A loop leucine, set among the acidic side chains of nearby helices, is the most distinctive residue of this site on a YtkA-like domain-containing protein from Bacillales.

Target sequence: MKKMWLAVATTAVLVAGCSSNSAEPEVPEIVEVEIQTPTEVPLAPLTLEARVTQAGKELEDAHVQFEFWQSGLRDEGYMLDGEYQGDGIYQVKVEPEQDGIYYMFAHTTASGMHVMPKQEIKIGEPTMDEVIPEGPNDNNDMR

Starting nanobody: EVQLVESGGGVVQPGGSLRLSCVASRITVSTHVMAWYRQTPGNQRDWLATIVRSGDTKYADSVKGRFTVSRDNAKNTVYLQMNSLRPEDTALYYCRDWKHGYWGQGTLVTVSS

Structure prediction before any mutation:
């Protein structure tokens, strides 16, 4: 009976292999999110767009939420689900109603990662002195 | 159409105080982002202060600590309390409904040096 757990102690099987295999690809396969929305547009309906890849592979099962707001007014902004368009591309349409400086996030959850690139968008011909400056927390995940 | 009427401007000595009022019609100030601006001759309007729907406020650095924006929802009115006034505060002061971009007519503040 006690000699059988010695055979289990030849669990060199257990000791050696298993932990090492869980260390394969130590380099995280980073989820990359590229905002493809133009940075300067006229005052018109606008498509927010981002491309999501991981190790060069386009991801079709990411969860992308676009946040869109006018400078200094993030609390008044929108959070909208992106729709997959193929080729790793997610989109949503917004309809800004005035010239201004706007910002967007592409809040992306994929493969257990959260990635949220930010972009400034000039819409129409805003008067820059009239633009409300960003708040101190407007780069944070939380609103 | 939305109408914003500013009042309370006047002539004051340096270090003095004024309270501006902005009475709104056809919008509700408590459900809109409201802002104060000022303009000197030959210049664009400069942003000064904002009050958002939650009641949170923001200020330009040039007025922080001296100016306070507030509202009275029962009177549908936004206020700008201006303290420690300086000659460079001399301007035409505007109220704005930020979501729709409406402007008031302005009220003149003169701080004599």
């Amino acid at each position: 009976m006690k000699k059988m757990w010695l055979a289990v102690a030849t669990t060199a099987v257990l000791v050696a292999g298993c932990s090492s295999n869980s260390a394969e690809p130590e380099v995280p396969e980073i989820v990359e999110v590229e905002i493809q929305t133009p940075t300067e547009v006229p005052l018109a309906p606008l498509t927010l767009e981002a491309r999501v890849t991981q190790a060069g592979k386009e991801l079709e099962d990411a969860h992308v939420q676009f946040e869109f707001w006018q400078s200094g007014l993030r609390d008044e902004g929108y959070m909208l689900d992106g729709e997959y368009q193929g080729d790793g591309i997610y989109q949503v349409k917004v309809e800004p109603e005035q010239d201004g400086i706007y910002y967007m996030f592409a809040h992306t959850t994929a493969s257990g990662m959260h990635v949220m690139p930010k972009q400034e968008i000039k819409i129409g011909e805003p008067t820059m002195d009239e633009v409300i400056p960003e708040g101190p927390n407007d780069n944070n995940d939380m609103r | 159409e939305v109408q914003l009427v500013e009042s309370g401007g006047g002539v004051v000595q340096p270090g003095g105080s004024l309270r501006l009022s902005c009475v709104a019609s056809r919008i509700t100030v408590s459900t809109h982002v409201m802002a104060w601006y000022r303009q000197t001759p030959g210049n664009q309007r400069d942003w000064l202060a904002t009050i958002v729907r939650s009641g949170d406020t923001k200020y330009a650095d040039s007025v922080k600590g001296r100016f306070t924006v507030s509202r009275d929802n029962a009177k549908n009115t936004v206020y700008l309390q201006m303290n420690s006034l300086r000659p460079e505060d001399t301007a035409l002061y505007y109220c704005r409904d930020w979501k729709h971009g409406y402007w008031g007519q302005g009220t003149l503040v003169t701080v004599s040096s």

All structures and binding outcomes here are computed, and none is measured. The starting nanobody, which the model cannot place confidently on the target, is the first working design.

## Candidate 1

R53L and D56K alter two CDR2 residues with no established contacts. With both swapped in, the binder is predicted to be weaker. It still lacks a reliable pose, so contacts cannot explain why.

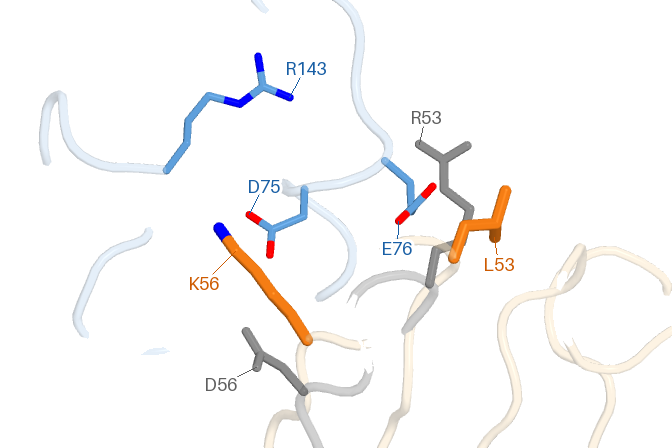
R53L and D56K (old side chains gray, new orange) with target D75, E76 and R143 (blue). Throughout, dashed lines are the polar contacts of just the one model drawn; the discussion ignores those that don't recur across predictions.

## Candidate 2

W98I replaces a CDR3 tryptophan, also without established contacts. The change increases predicted affinity and is kept. A confident pose emerges: I98 rests against target L73 and I132, and its backbone hydrogen-bonds to target Q98. Isoleucine may fit this hydrophobic patch more easily than the bulky indole.

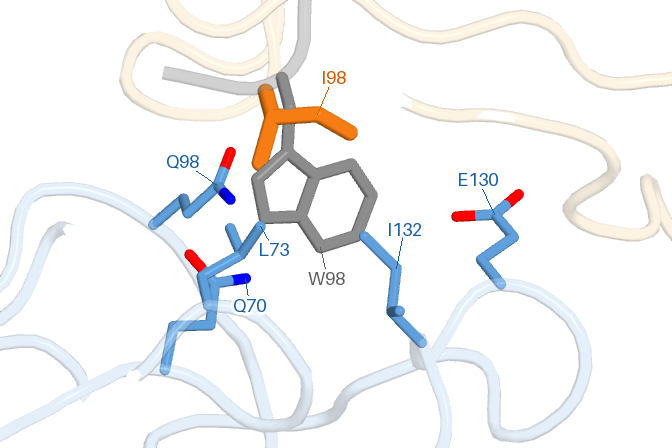
W98I with target Q70, L73, Q98 and I132.

## Candidate 3

K58Y replaces a CDR2 lysine that hydrogen-bonds to the backbone of target G72. Per the model, it probably lowers affinity sharply. The pose becomes uncertain, suggesting that a rigid ring substitutes poorly for a flexible, positively charged donor.

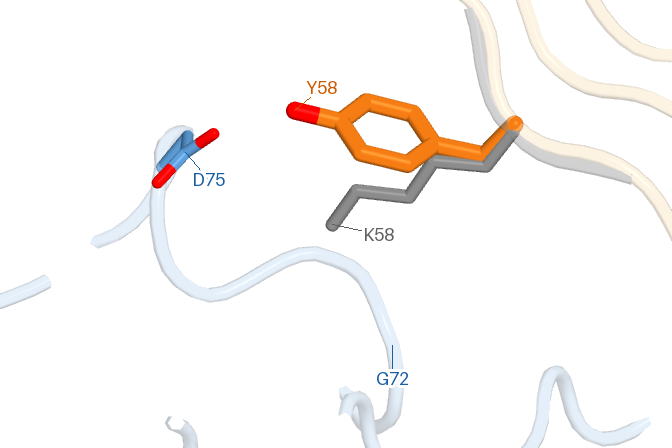
K58Y laid onto the earlier pose, with target G72 and D75.

## Candidate 4

V52L changes a CDR2 valine lying against target E76, and K58R changes the lysine bonded to target G72. The pair yields a stronger predicted binder and carries forward. R58 bonds to the backbone of target P133 and E134, while L52 makes only slight contact and binder V33 leaves target L73. Arginine's multiple donors may help, though neither mutation is isolated.

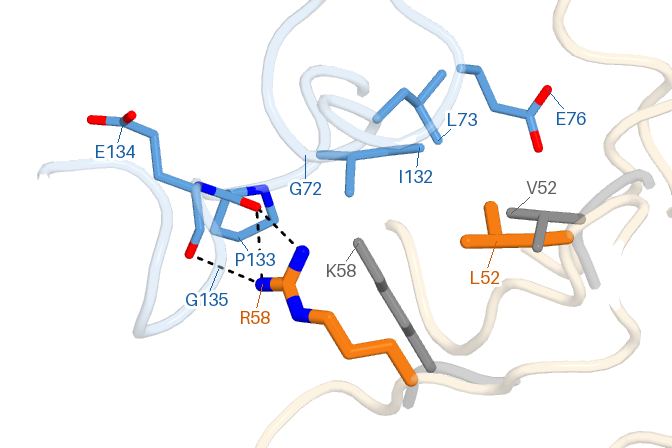
V52L and K58R with target G72, E76, P133 and E134.

## Candidate 5

R58N replaces that backbone-binding arginine, and I98L reshapes the residue against target L73 and I132. Together they greatly decrease computed affinity, leaving no dependable pose. Asparagine's shorter reach or leucine's different branching could be responsible.

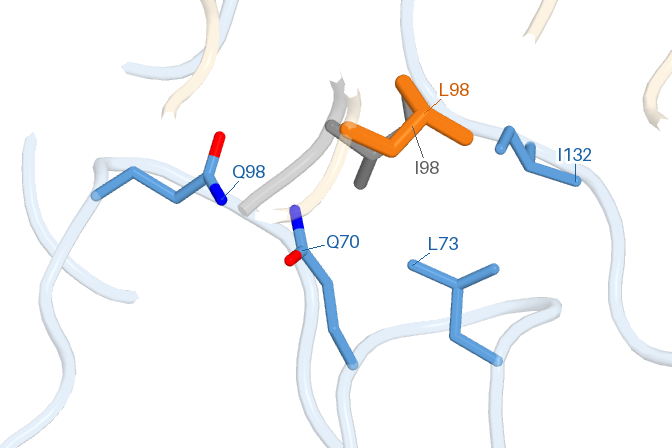
I98L with target Q70, L73, Q98 and I132.

## Candidate 6

R53P replaces an arginine that engages target E76 through packing, a salt bridge and a backbone hydrogen bond. The model indicates lower affinity. P53 only grazes that glutamate, plausibly because proline has neither a positive charge nor a backbone NH.

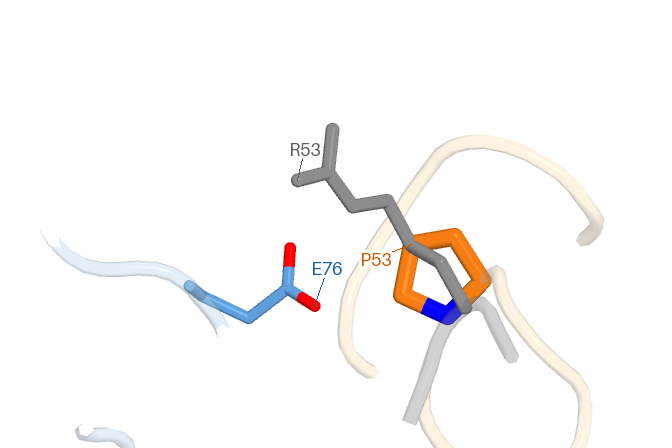
R53P with target E76.

## Candidate 7

L52I changes a leucine that brushes target L73, D75 and E76. The binder ends up stronger in prediction and becomes the working design. I52 sits against target E76, and binder V33 regains target L73. Valine gave these contacts too, so branching near the backbone may suit this position.

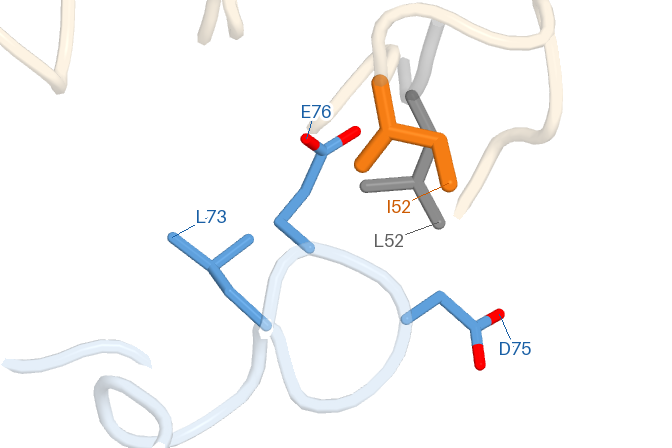
L52I with target L73, D75 and E76.

## Candidate 8

R96H and G101A alter CDR3 residues in light contact with target E130 and Q98, respectively. The changes decrease predicted affinity. Neither new residue holds a contact, although binder I52 gains packing with target D75. Lost positive charge or lost glycine flexibility may contribute.

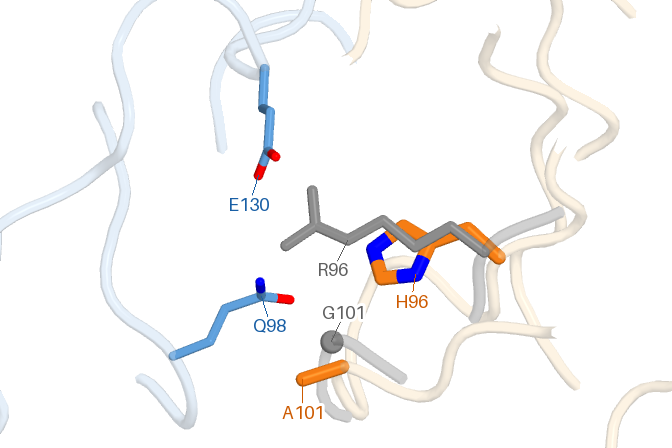
R96H and G101A with target Q98 and E130.

## Candidate 9

T50V changes a CDR2 threonine skimming target L73 and I132, and K99F replaces a CDR3 lysine salt-bridged to target E97. Per the model, the pair probably boosts affinity, and both are kept. V50 packs against target L73 and I132. F99 meets target Q70, L73 and E76, with a backbone bond to target Q98. Added nonpolar burial seems to outweigh the lost salt bridge.

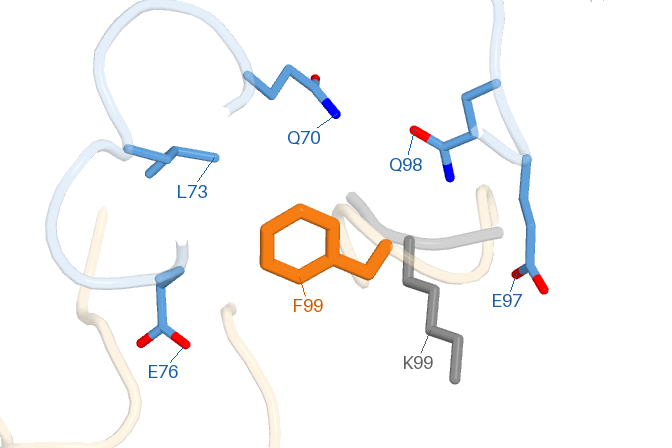
K99F with target Q70, L73, E76 and E97.

## Candidate 10

V50M, R53T and F99L change two residues covering target L73 and the arginine paired with target E76. The resulting binder is predicted to be much weaker. It docks differently: M50 has no stable contact, T53 bonds to target E120, and L99 lies against target Y103, K118 and Q119. The combination apparently undermines the earlier fit.

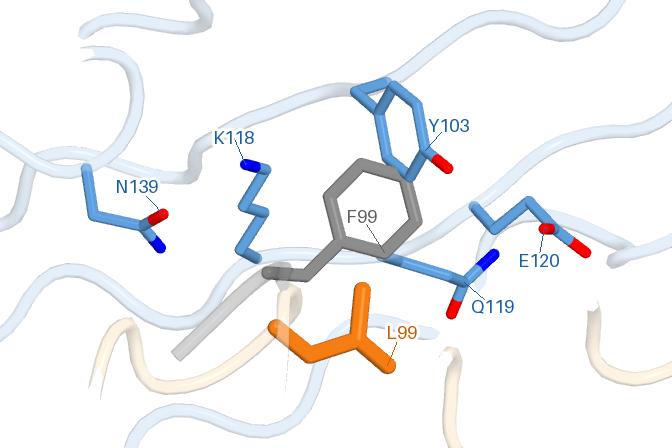
F99L, with the old binder laid onto the new pose, and target Y103, K118 and Q119.

## Candidate 11

F99E replaces the ring lying against target Q70, L73 and E76. This greatly decreases modelled affinity, and no reliable pose remains. A carboxylate is probably ill suited to a spot bordered by leucine and another glutamate.

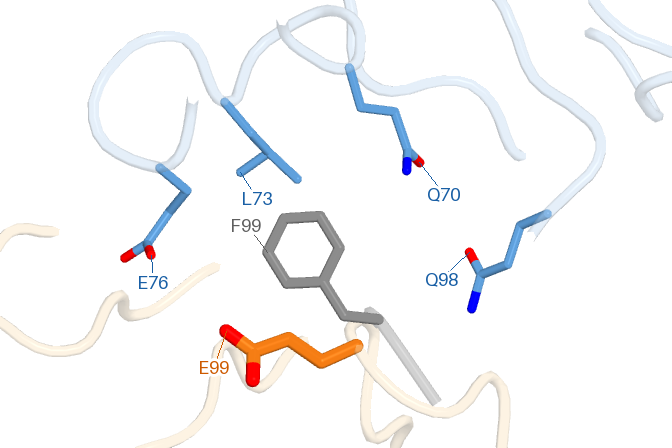
F99E laid onto the earlier pose, with target Q70, L73 and E76.

## Candidate 12

I52K, R58F and I98T come together. Beforehand, I52 packs against target D75 and E76, R58 bonds to the backbone of target G72 and P133, and I98's backbone bonds to target Q98. The model indicates far lower affinity. K52 gains a salt bridge to target D75 and T98 keeps its bond, but F58 merely packs against target I132, and binder F99 loses its backbone bond. The lost hydrogen bonds may outweigh the gains.

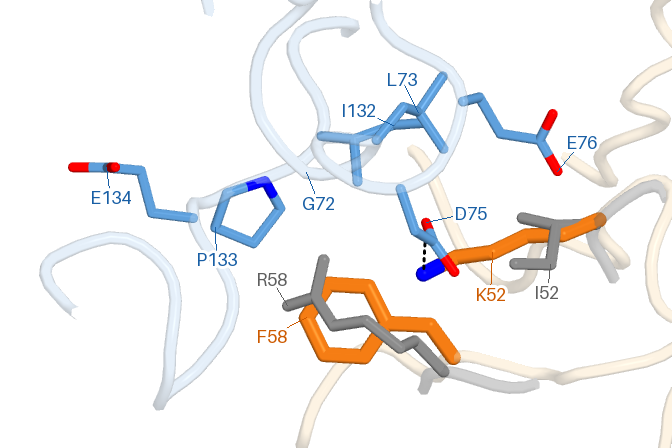
I52K and R58F with target G72, D75, I132 and P133.

## Candidate 13

I52N, R53E and R58M change the CDR2 residues holding target D75, E76, G72 and P133. With these swaps, the predicted binder is far weaker and cannot be placed confidently. Repulsion between binder E53 and target E76 is one plausible cause among several.

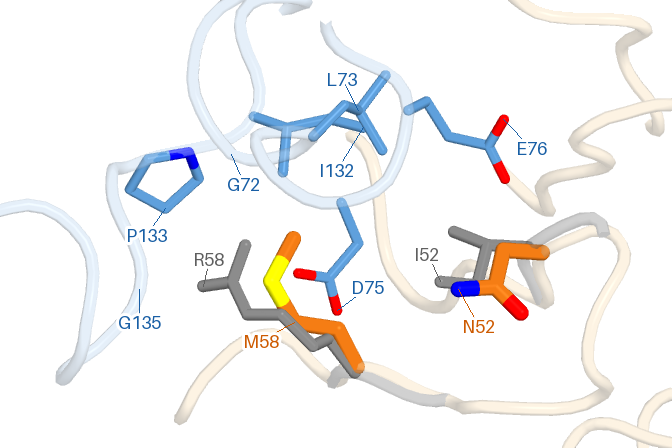
I52N and R58M laid onto the earlier pose, with target G72, D75, E76 and P133.

## Candidate 14

H100T replaces a CDR3 histidine that grazes target Q98. Predicted affinity is essentially unaltered, and the working design stands. T100 makes the same slight contact. Binder V50 and F99 lose some packing, so the contacts do not fully explain the tie.

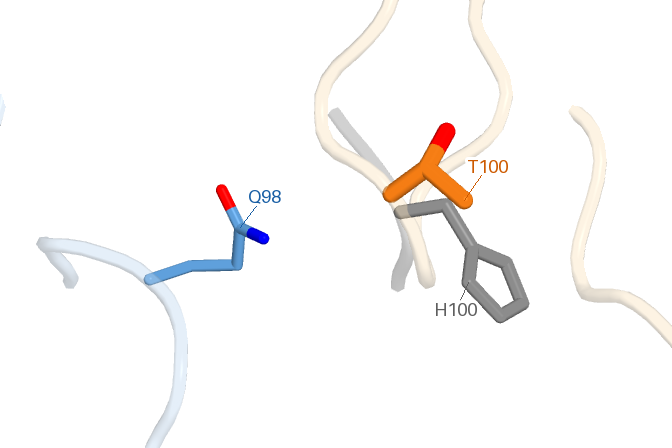
H100T with target Q98.

## Candidate 15

I98P and F99K change two residues whose backbones bond to target Q98, with F99 also covering target Q70, L73 and E76. Per the model, affinity probably stays about the same, and neither is kept. P98 packs against target L73 and I132, while K99 bonds to the backbone of target E76. These contacts may compensate for the missing ring.

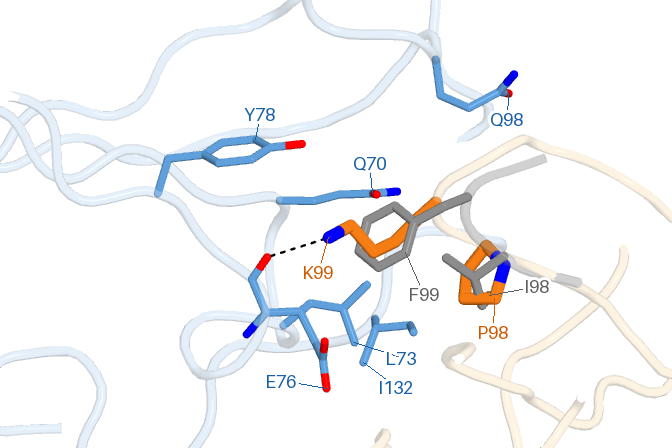
I98P and F99K with target Q70, L73, E76 and I132.

## Candidate 16

I52L, R58Y and F99K alter the packing against target D75 and E76, the bonds to target G72 and P133, and the ring over target L73. The binder ends up much weaker in prediction. L52 retains its packing, Y58 bonds to target D75 instead, and K99 only brushes target E97 and Q98. Tyrosine at 58 is a likely contributor, given candidate 3.

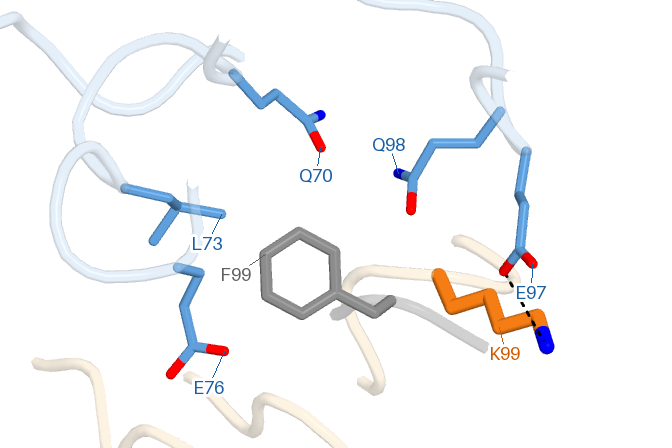
F99K with target L73, E76, E97 and Q98.

## Candidate 17

R53L and F99G replace the salt-bridge partner of target E76 and the ring on target L73. Computed affinity falls steeply, and the pose becomes uncertain. Losing charge pairing and packing at once probably leaves too little support.

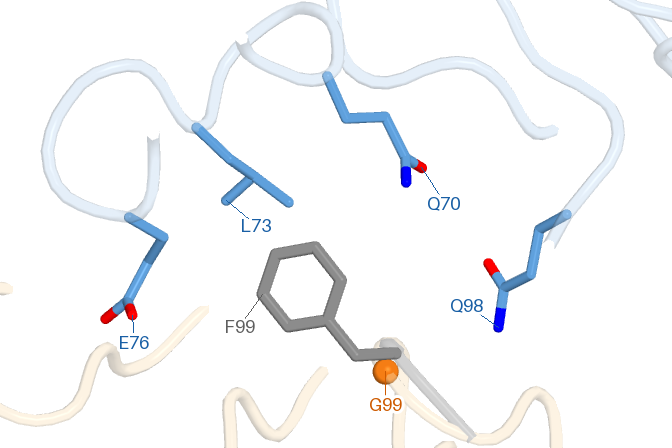
F99G laid onto the earlier pose, with target Q70, L73 and E76.

## Candidate 18

D56S replaces an aspartate close to target D75, while H100D and G101N change residues lightly touching target Q98. The model indicates higher affinity, and all three carry forward. S56 and D100 hold no steady contacts, N101 still grazes target Q98, and binder V33 loses target L73. Relief of repulsion at 56 is a reasonable inference, but that mutation is not tested alone.

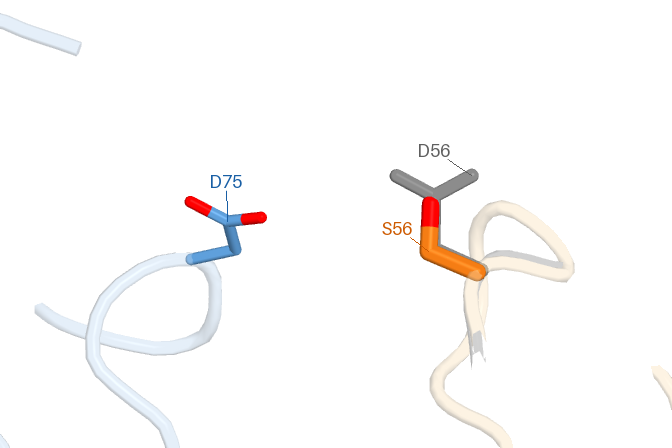
D56S with target D75.

## Final design and site preferences

Candidate 18 is the best design overall and is predicted to bind far more strongly than the start, in a confident pose. It carries T50V, V52I, D56S, K58R, W98I, K99F, H100D and G101N.

Final sequence: EVQLVESGGGVVQPGGSLRLSCVASRITVSTHVMAWYRQTPGNQRDWLAVIIRSGSTRYADSVKGRFTVSRDNAKNTVYLQMNSLRPEDTALYYCRDIFDNYWGQGTLVTVSS

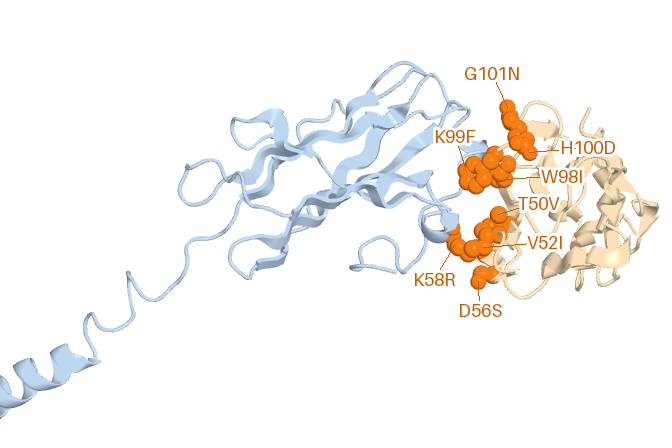
The final complex, with the target pale blue, the binder pale orange and side chains that differ from the start as orange spheres.

The predictions favor nonpolar cover around target L73 and I132, built up through binder V50, I98 and F99, although I98 ultimately retains only its backbone bond. Proline at 98 with lysine at 99 is a comparable alternative. Unchanged framework residues complete the interface: binder Y37, R45 and W103 meet target E130, and binder W47 meets target D129, I132 and P133.

In CDR2, the model prefers isoleucine at 52 against target D75 and E76, arginine at 53 to pair with target E76, and a long cationic donor at 58 for the target's loop backbone. A neutral residue at 56 may also help. The predictions argue against proline at 53, tyrosine at 58, glutamate at 99, and combinations that give up either R53 or R58.